# Redesigning a minibinder against a PemK/MazF family toxin, one mutant at a time

The target is a bacterial type II toxin-antitoxin system PemK/MazF family toxin.

Target sequence: MKRTDIVTVVLAGDLGKPRPALVLQSDLFFQSASVVVAPMTSDISDAPFARVTVHPTGANGLRKPTQIMLDKITNLRREKVGKIIGTLENDRMAQVEKALSIFLGLA

Starting binder sequence: SEEEEEAEEERKAFGKDFEKRVDAGVDGEGGQEAALAVIILQLMDIVLTSMGFSLKQRVEILEEAYKEMKADGELTEESIKKMVKAFKKAVKKH

The two are predicted to dock like this:
Amino acid sequence: MKRTDIVTVVLAGDLGKPRPALVLQSDLFFQSASVVVAPMTSDISDAPFARVTVHPTGANGLRKPTQIMLDKITNLRREKVGKIIGTLENDRMAQVEKALSIFLGLA
Amino acid sequence: SEEEEEAEEERKAFGKDFEKRVDAGVDGEGGQEAALAVIILQLMDIVLTSMGFSLKQRVEILEEAYKEMKADGELTEESIKKMVKAFKKAVKKH
Repeated sequence: MKRTDIVTVVLAGDLGKPRPALVLQSDLFFQSASVVVAPMTSDISDAPFARVTVHPTGANGLRKPTQIMLDKITNLRREKVGKIIGTLENDRMAQVEKALSIFLGLA
Repeated sequence: SEEEEEAEEERKAFGKDFEKRVDAGVDGEGGQEAALAVIILQLMDIVLTSMGFSLKQRVEILEEAYKEMKADGELTEESIKKMVKAFKKAVKKH
């Protein structure tokens, strides 16, 4: 599992139901016992600064339009990560990277 | 090459020290601030990678930022903010 992979995760408060999440793991921390992810939701919101909408493709493995929730980025133990369902497209990943740059005060 | 090996060794040394601190905090004693610091450092590296910085540059920038947080002696919201400030300065320097 690596950065840009879309995986299933089980989060507290989801009652054991897996949801998709974008892996944001740095190459510098590949030996960590945990992984950083941005959860994804099909409950589309009008908050564009913290959310990136992704449409389903063969490559990303999504079944319907979903949002990457950058306002809910979290760190999970690796055993909480399930299956790899696909990979995020470069144009959407560039949007994510742009938003992260803004949050960090670089743009 | 020798430059690639040197950069890889620096990356492993940096990651190993940080991973040890995160693992010590995962048992719940320094939890939220340690977890936040891990998240922010990883997001910083994702952004550096997207900007085209080399592995050596990314390690140098992150070490400068982490050093400022570590100098506070304890992980707090304030020490994390110092890390973010140092990160921005280090990016402009490179």

Every structure and effect described here was computed by prediction models, not measured, and may not reflect real binding.

## 1. Glycine 15 to valine, leucine 41 to isoleucine, isoleucine 46 to leucine

This mutant changed one residue on the binder's first helix (15) and two on its second (41 and 46). Its predicted affinity rose sharply over the starting design, and it became the running best. Gly15 had only grazed the target's Leu28 and Phe29, whereas Val15 rested firmly on both. Ile41 kept Leu41's contact with the target's Phe29. At position 46, leucine held on to the target's Leu24 but exchanged Arg3 for Met93, while the binder's Thr49 picked up Arg3. The nonpolar side chain added at position 15 probably suits the nonpolar Leu28 and Phe29, though the three mutations came together and their shares cannot be separated.

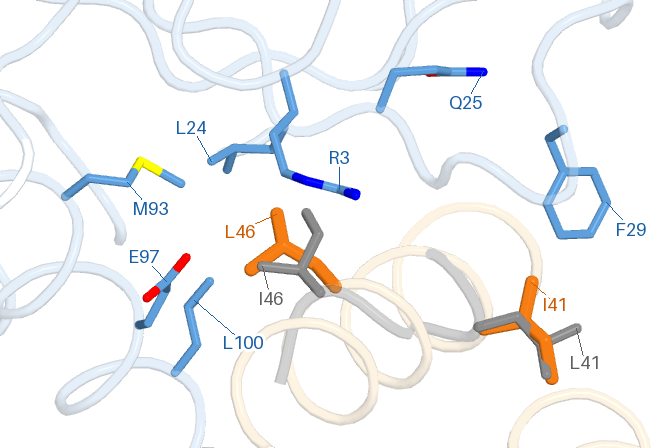
Leucine 41 to isoleucine and isoleucine 46 to leucine, with the old side chains in gray, the new ones in orange and target residues, including Leu24, Phe29 and Met93, in blue. Each close-up shows one of several predicted models, with close polar atoms joined by dashes; the text follows the consensus of the predictions, so the two can differ.

## 2. Leucine 46 to phenylalanine, serine 50 to alanine, valine 59 to leucine

Two of these mutations lay on helix 2 and the third, at position 59, on helix 3. Predicted affinity was essentially unchanged, so the running best stayed as it was. Phe46 touched more of the target than Leu46 had: it kept Leu24 and Met93, added Arg3, Glu97 and Leu100, and its backbone formed a hydrogen bond to Arg3. Ala50 still lay against the target's Glu97, as Ser50 had, and Leu59 still covered Leu28. The contacts do not explain why the larger footprint at position 46 brought no predicted gain.

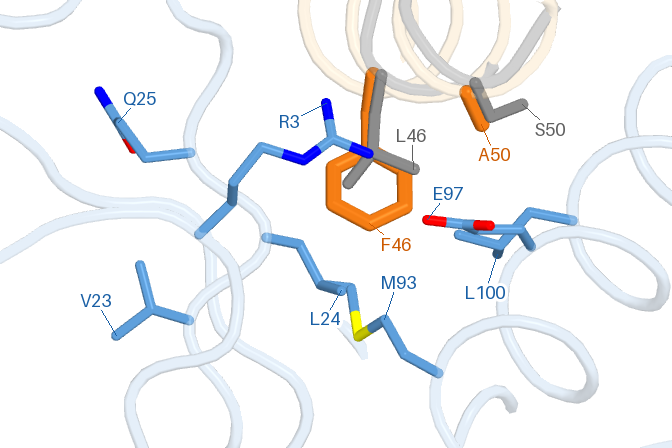
Leucine 46 to phenylalanine and serine 50 to alanine, near the target's Arg3, Leu24, Met93, Glu97 and Leu100.

## 3. Lysine 88 to threonine

Position 88 is on helix 4, beside the end of the target chain. This mutant was expected to be a stronger binder, and threonine was carried forward into the running best. Lys88 had lain against the target's Gly105 and Leu106, and the shorter, uncharged Thr88 touched the same two residues. Away from the mutation, the binder's Leu46 gained contact with the target's Glu97 and Leu100, and Glu19 gained a hydrogen bond to Ser32. Since the contacts at position 88 itself were the same, they do not explain the predicted gain.

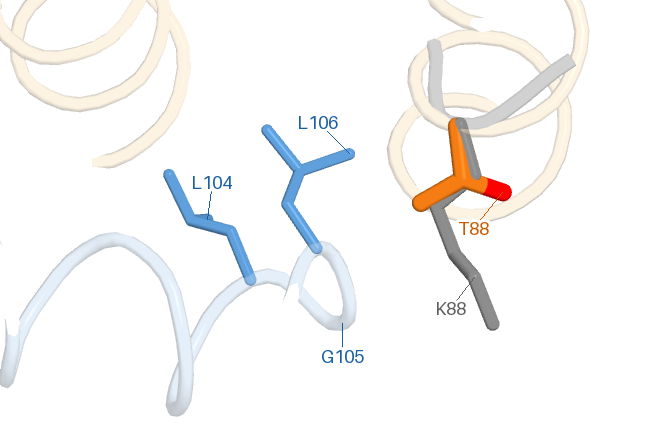
Lysine 88 to threonine, beside the target's Leu104, Gly105 and Leu106.

## 4. Valine 26 to alanine

Val26 sits in the loop between the binder's first two helices. Trimming it to alanine had a strongly negative predicted effect, and the running best kept its valine. Val26 had rested on the target's Leu76 and Arg77; Ala26 made no lasting contact with the target. Contacts were also lost at a distance: Leu46 let go of the target's Glu97 and Leu100, and Val59 of Leu28, although Ile39 gained Val36. The likeliest reason is size, as alanine is too small to replace what valine covered.

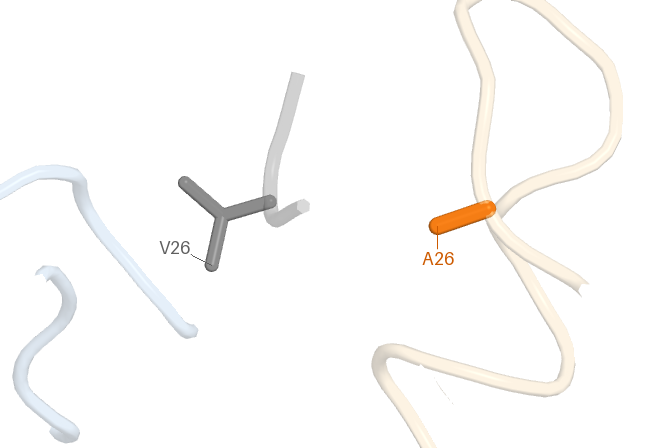
Valine 26 to alanine, with the old binder laid onto the new pose and no target residue close enough to be drawn.

## 5. Methionine 44 to isoleucine, methionine 51 to leucine, arginine 58 to tyrosine

The first two mutations were on helix 2 and the third on helix 3. The mutant was predicted to bind far more weakly, and none of the three was kept. Met44 had lain on the target's Leu104, while Met51 had brushed Leu106 and Arg58 had brushed Asp27 and Leu28. All three replacements lost these contacts as the binder shifted on the target. Arg11 also lost its hydrogen bond to the backbone of Leu28 and its packing on Leu28 and Phe30; new contacts from Glu19 to Ser32 and from Asp23 to Ala33 did not make up for this in the prediction. Removing a positive charge near the target's Asp27 may have contributed, but the mutant cannot show which mutation mattered most.

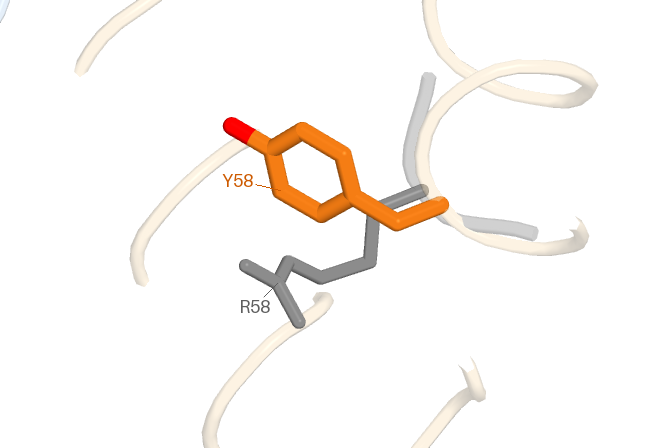
Arginine 58 to tyrosine, with the old binder laid onto the new pose and no target residue close enough to be drawn.

## 6. Valine 38 to leucine, leucine 62 to serine

Position 38 is on helix 2 and position 62 on helix 3. Predicted affinity fell, and the running best was left alone. Val38 had just reached the target's Asn75; the longer Leu38 lay on Phe29 instead. Ser62, like Leu62 before it, made only slight contact with Leu28. Elsewhere, Ile39 gained the target's Val36 while Val59 lost Leu28. Polar serine may be a poorer neighbor for Leu28 than leucine was, but the pair leaves this unproven.

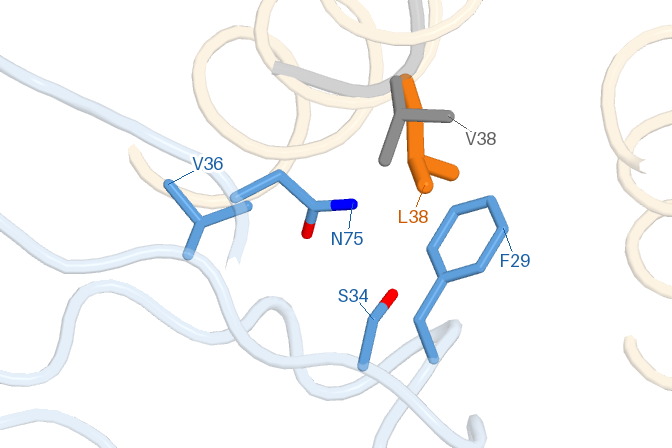
Valine 38 to leucine, near the target's Phe29, Ser34, Val36 and Asn75.

## 7. Glutamine 42 to asparagine, threonine 88 to arginine

This mutant paired a helix 2 mutation with a return to position 88 on helix 4. It was predicted to bind more tightly, and both mutations joined the running best. Gln42 had made hydrogen bonds to the target's Gln25 and to the backbone of Ser26, and had also lain on Phe29 and Val36. The shorter Asn42 kept the bond to the Ser26 backbone and the contact with Val36, rested on Gln25 without a hydrogen bond, and gave up Phe29. Arg88 kept Thr88's contacts with Gly105 and Leu106 and added a hydrogen bond to the backbone of Leu104. That extra bond, within reach of a long polar side chain, is a plausible source of the gain, though asparagine may have helped too.

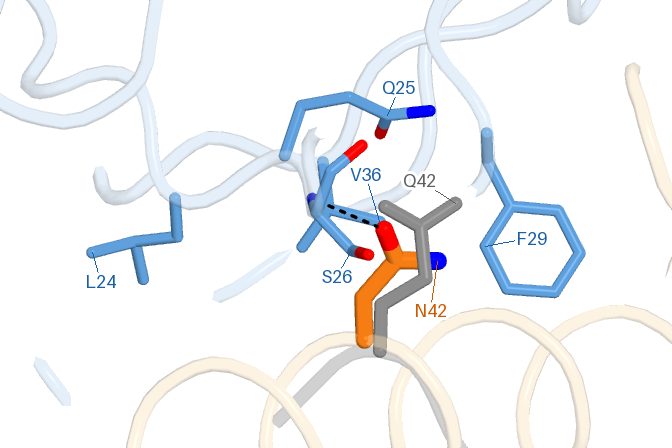
Glutamine 42 to asparagine, facing the target's Gln25, Ser26, Phe29 and Val36.

## 8. Leucine 55 to glutamate

Position 55 is on helix 3. The predicted effect was negative, and leucine stayed. Leu55 had only skimmed the target's Leu28, whereas Glu55 lay squarely against it. Meanwhile Arg11 lost its packing on Leu28 and its hydrogen bond to that residue's backbone, while Glu19 and Asp23 formed new hydrogen bonds to the backbones of Gln31 and Ala33. A negatively charged side chain is probably a poor match for nonpolar Leu28, even when it touches it more.

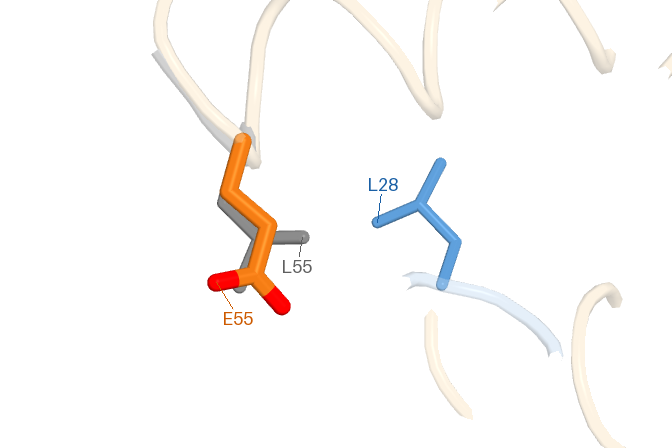
Leucine 55 to glutamate, beside the target's Leu28.

## 9. Phenylalanine 14 to leucine, phenylalanine 87 to alanine

One aromatic residue was replaced on helix 1 and another on helix 4. The mutant was expected to be a weaker binder, and both phenylalanines were retained. Phe14 had rested on the target's Phe29, a contact Leu14 did not keep. Phe87 had covered Leu104 and Leu106; Ala87 only just reached Leu106. Met44 and Val47 moved onto Leu106 and Asn42 gained a hydrogen bond to Gln25, but Ile40 lost Phe103. Loss of aromatic bulk at both sites likely hurt, in proportions this pair cannot reveal.

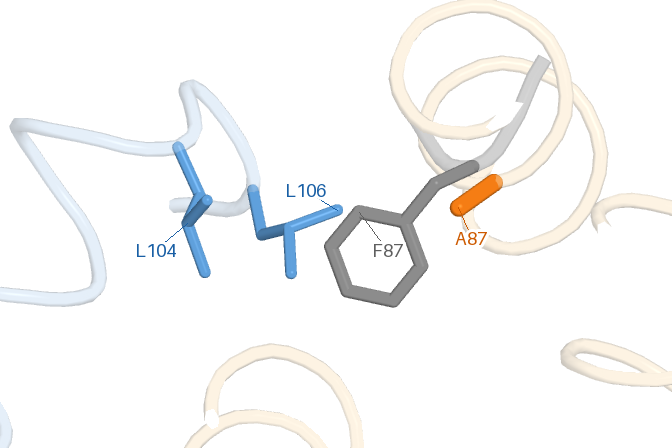
Phenylalanine 87 to alanine, beside the target's Leu104 and Leu106.

## 10. Phenylalanine 14 to asparagine, valine 15 to tryptophan

These neighbors both lie on helix 1. Predicted affinity fell, and the running best was unchanged. Asn14 lost Phe14's contact with the target's Phe29. Trp15 kept Val15's contact with Phe29 and added Leu28, but Arg11 lost its own packing on Leu28 and its hydrogen bond to the backbone there. A small polar side chain is probably a poor stand-in for an aromatic ring against Phe29, and tryptophan's extra contact did not rescue the prediction.

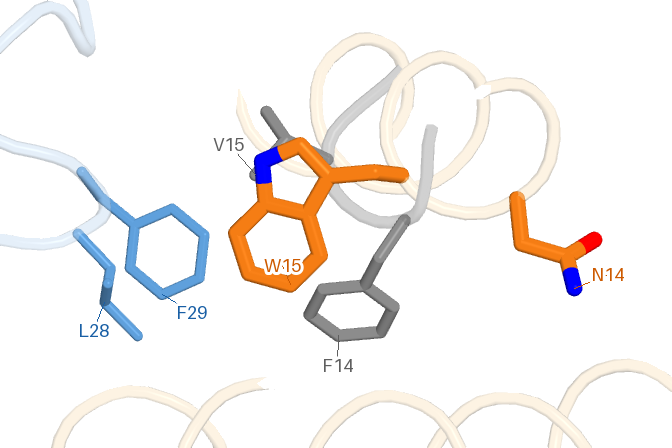
Phenylalanine 14 to asparagine and valine 15 to tryptophan, near the target's Leu28 and Phe29, with the old binder laid onto the new pose.

## 11. Phenylalanine 14 to isoleucine

Here position 14 was changed alone. The mutant was predicted to bind far more weakly, so phenylalanine remained. Although isoleucine is also nonpolar, it lost the contact with the target's Phe29. Glu19 gained packing on Ser32 and a hydrogen bond to its backbone, while Ile40 lost Phe103. With no other mutation to share the blame, the result suggests that position 14 needs the size or aromatic character of phenylalanine, not just a nonpolar side chain.

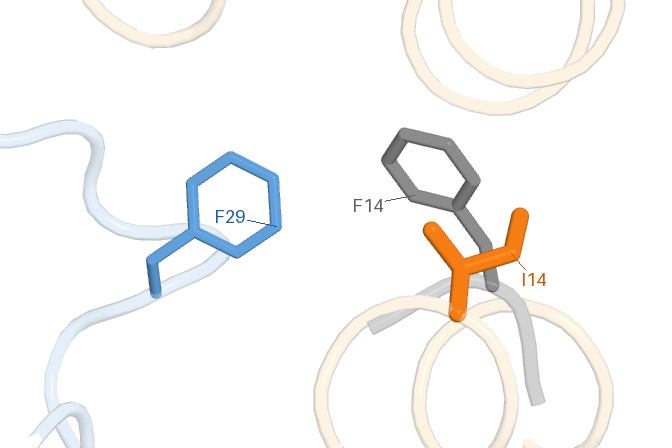
Phenylalanine 14 to isoleucine, facing the target's Phe29.

## 12. Leucine 46 to alanine

This mutation cut back a helix 2 side chain in the middle of the interface. Predicted affinity held about level, and leucine stayed in the running best. Leu46 had touched the target's Arg3, Leu24, Met93, Glu97 and Leu100; Ala46 kept only Arg3. Val47 also lost Leu104, while Leu55 gained Leu28. So much lost contact might have been expected to cost more, and the contacts do not explain why it did not.

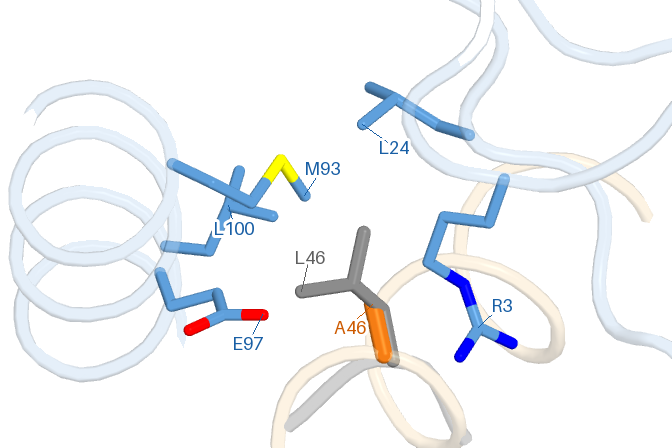
Leucine 46 to alanine, among the target's Arg3, Leu24, Met93, Glu97 and Leu100.

## 13. Phenylalanine 18 to methionine, phenylalanine 87 to alanine

The mutations fell on helix 1 and helix 4. Their combined predicted effect was strongly negative, and neither was adopted. Met18 still lay on the target's Phe29, as Phe18 had, but Ala87 again kept only a slight touch on Leu106 and lost Leu104. Ile40, Met44 and Val47 shifted toward those two residues, while Arg11 lost its hydrogen bond to the backbone of Leu28 and Ile39 lost Ile73. The loss of size at position 87 is a likely contributor, but the part played by Met18 is unclear.

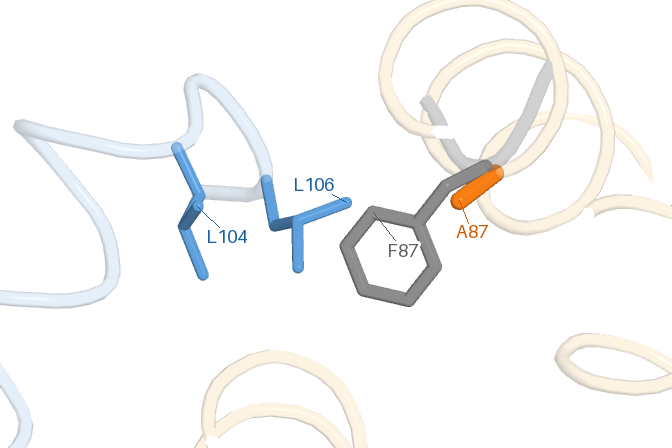
Phenylalanine 87 to alanine, beside the target's Leu104 and Leu106.

## 14. Asparagine 42 to phenylalanine

This single mutation put an aromatic ring at a polar position on helix 2. Predicted affinity dropped steeply, and asparagine was kept. Phe42 still touched the target's Gln25 and Val36 and even added Phe29, but it lost Asn42's hydrogen bond to the backbone of Ser26. A nonpolar side chain cannot make that bond, which is the probable reason.

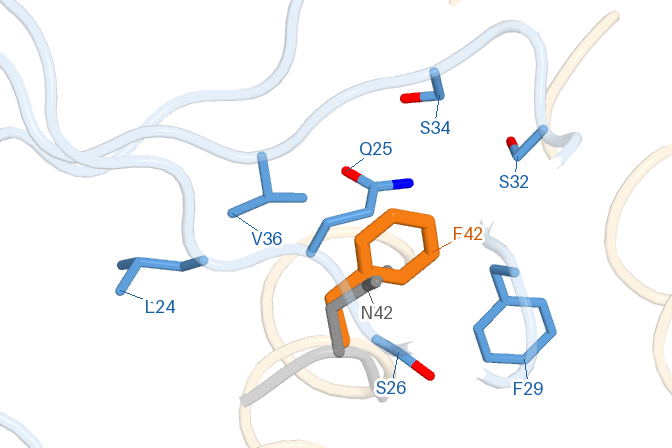
Asparagine 42 to phenylalanine, near the target's Gln25, Ser26, Phe29 and Val36.

## 15. Valine 15 to isoleucine, glycine 25 to alanine, lysine 70 to threonine

These mutations sat on helix 1, in the following loop and on helix 3. The mutant was expected to be a weaker binder, and the running best stood. Ile15 kept Val15's contact with the target's Phe29, and positions 25 and 70 touched nothing on the target before or after. The losses came elsewhere: Arg11 gave up Leu28, including the hydrogen bond to its backbone, and Ile40 gave up Phe103. Val26 gained Ala33 and a backbone hydrogen bond to Arg77. Nothing at the mutated positions explains the result.

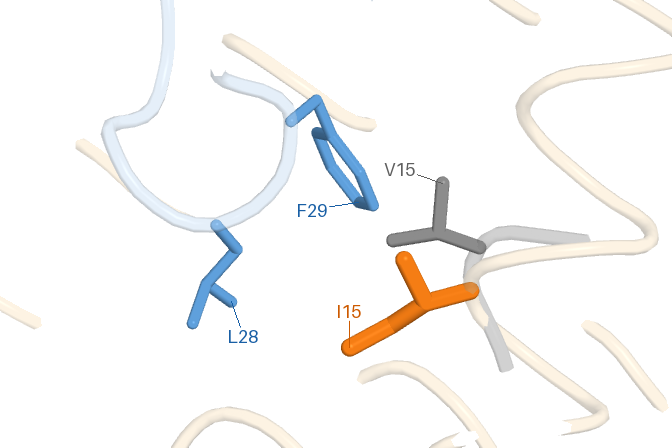
Valine 15 to isoleucine, near the target's Leu28 and Phe29.

## 16. Valine 15 to glutamate

Position 15 was now changed alone. The mutant was predicted to bind more weakly, and valine stayed. Glu15 kept the contact with the target's Phe29 and gained a hydrogen bond to the backbone of Gln31. Arg58 gained Leu28, but Glu19 lost Phe29. A charged group beside nonpolar Phe29 probably costs more than the new hydrogen bond returns.

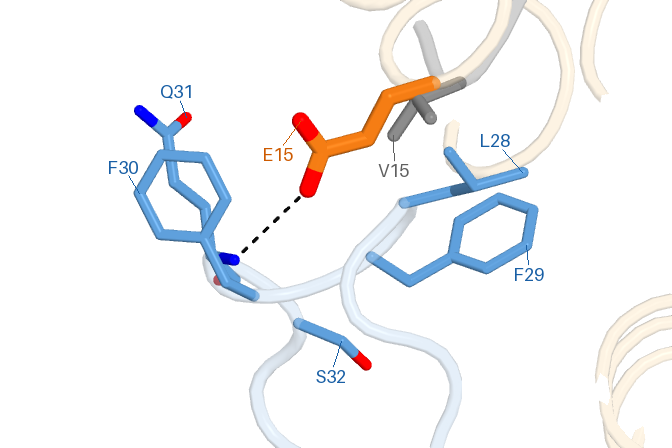
Valine 15 to glutamate, near the target's Leu28, Phe29 and Gln31.

## 17. Aspartate 27 to glutamate, leucine 46 to glutamine, valine 84 to isoleucine

These binder positions lie in a loop, on helix 2 and on helix 4. Predicted affinity fell, and all three original residues were kept. Gln46 held the target's Met93 and Leu100 but lost Arg3, Leu24 and Glu97. The binder's residue 27 had no target contact either way, and residue 84 merely brushed Leu104 in both forms. Ile39 also lost Val36. Polar glutamine may fit less well among the nonpolar Leu24, Met93 and Leu100, though the other mutations cannot be ruled out.

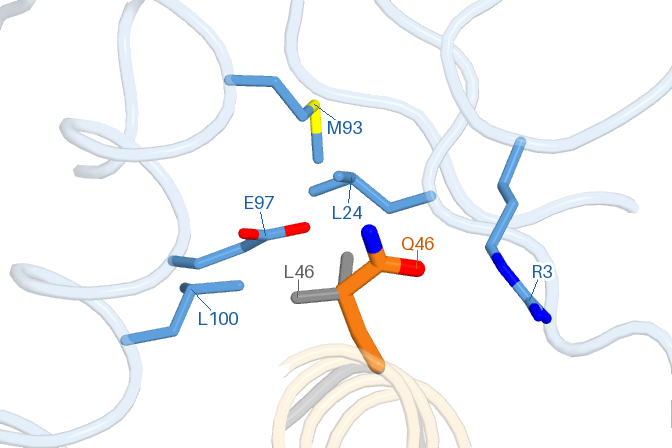
Leucine 46 to glutamine, among the target's Arg3, Leu24, Met93, Glu97 and Leu100.

## 18. Valine 15 to isoleucine, leucine 46 to phenylalanine, valine 91 to threonine

The three mutations were spread over helices 1, 2 and 4. The predicted effect was negative, and the running best did not change. Ile15 touched both Leu28 and Phe29 on the target, and Phe46 kept all of Leu46's contacts while adding Val96 and a backbone hydrogen bond to Arg3. Thr91 still lay on Leu106, as Val91 had. However, Phe14 and Glu19 lost Phe29, and Ile39 lost Ile73. The missing Phe14 contact may matter most, but the combination does not settle it.

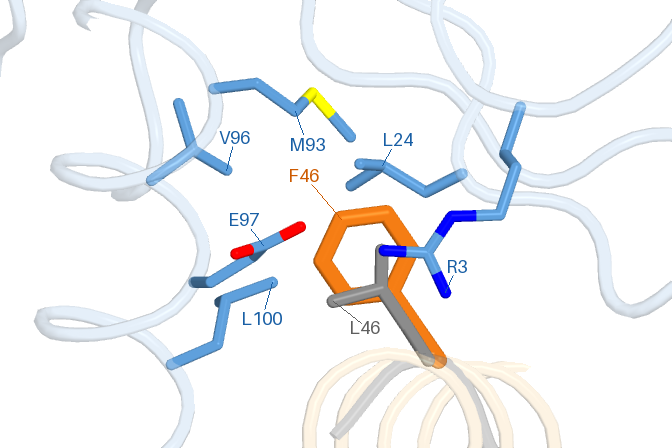
Leucine 46 to phenylalanine, among the target's Arg3, Leu24, Met93, Val96, Glu97 and Leu100.

## The overall best design

The best design was the mutant from trial 7, predicted to bind far more tightly than the starting design. It carries Val15, Ile41, Asn42, Leu46 and Arg88.

Final binder sequence: SEEEEEAEEERKAFVKDFEKRVDAGVDGEGGQEAALAVIIINLMDLVLTSMGFSLKQRVEILEEAYKEMKADGELTEESIKKMVKAFRKAVKKH

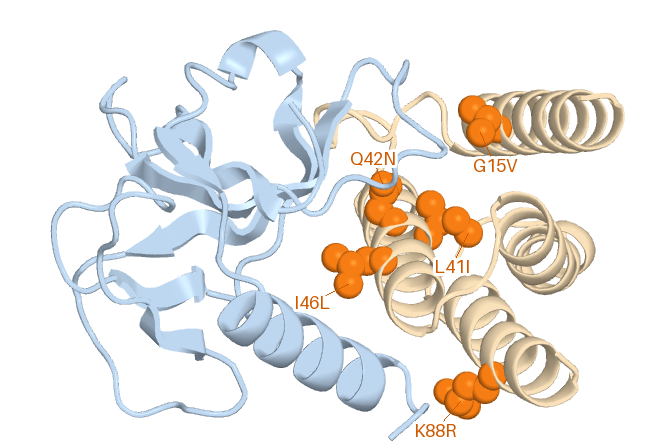
The whole final complex, with the target in pale blue, the binder in pale orange and the side chains that differ from the start as orange spheres.

## What this target wants from a binder

The predictions favor a nonpolar, partly aromatic surface with a few well-placed polar groups. On helix 1, position 14 should be phenylalanine against the target's Phe29: isoleucine alone was predicted to be much weaker, and leucine and asparagine also fell in combinations. Position 15 favors valine, and glutamate there is best avoided. Arg11, never mutated itself, bonds to the backbone of the target's Leu28, a contact missing from several weaker predictions.

In the loop, Val26 should keep its size. On helix 2, position 42 wants a short polar side chain that can bond to the backbone of the target's Ser26, not phenylalanine. Position 46 is more forgiving: alanine was predicted to be neutral, phenylalanine gave mixed results in combinations, and glutamine appeared only in a weaker one. On helix 3, a negative charge at position 55, facing Leu28, is disfavored.

On helix 4, Phe87 appears to be worth keeping over the target's Leu104 and Leu106, though alanine was tried there only alongside other mutations. At position 88, threonine was predicted to improve on lysine, and arginine did better still when paired with Asn42. Across the interface, more contact did not reliably mean stronger predicted binding; the kind of side chain making it seemed to matter as well.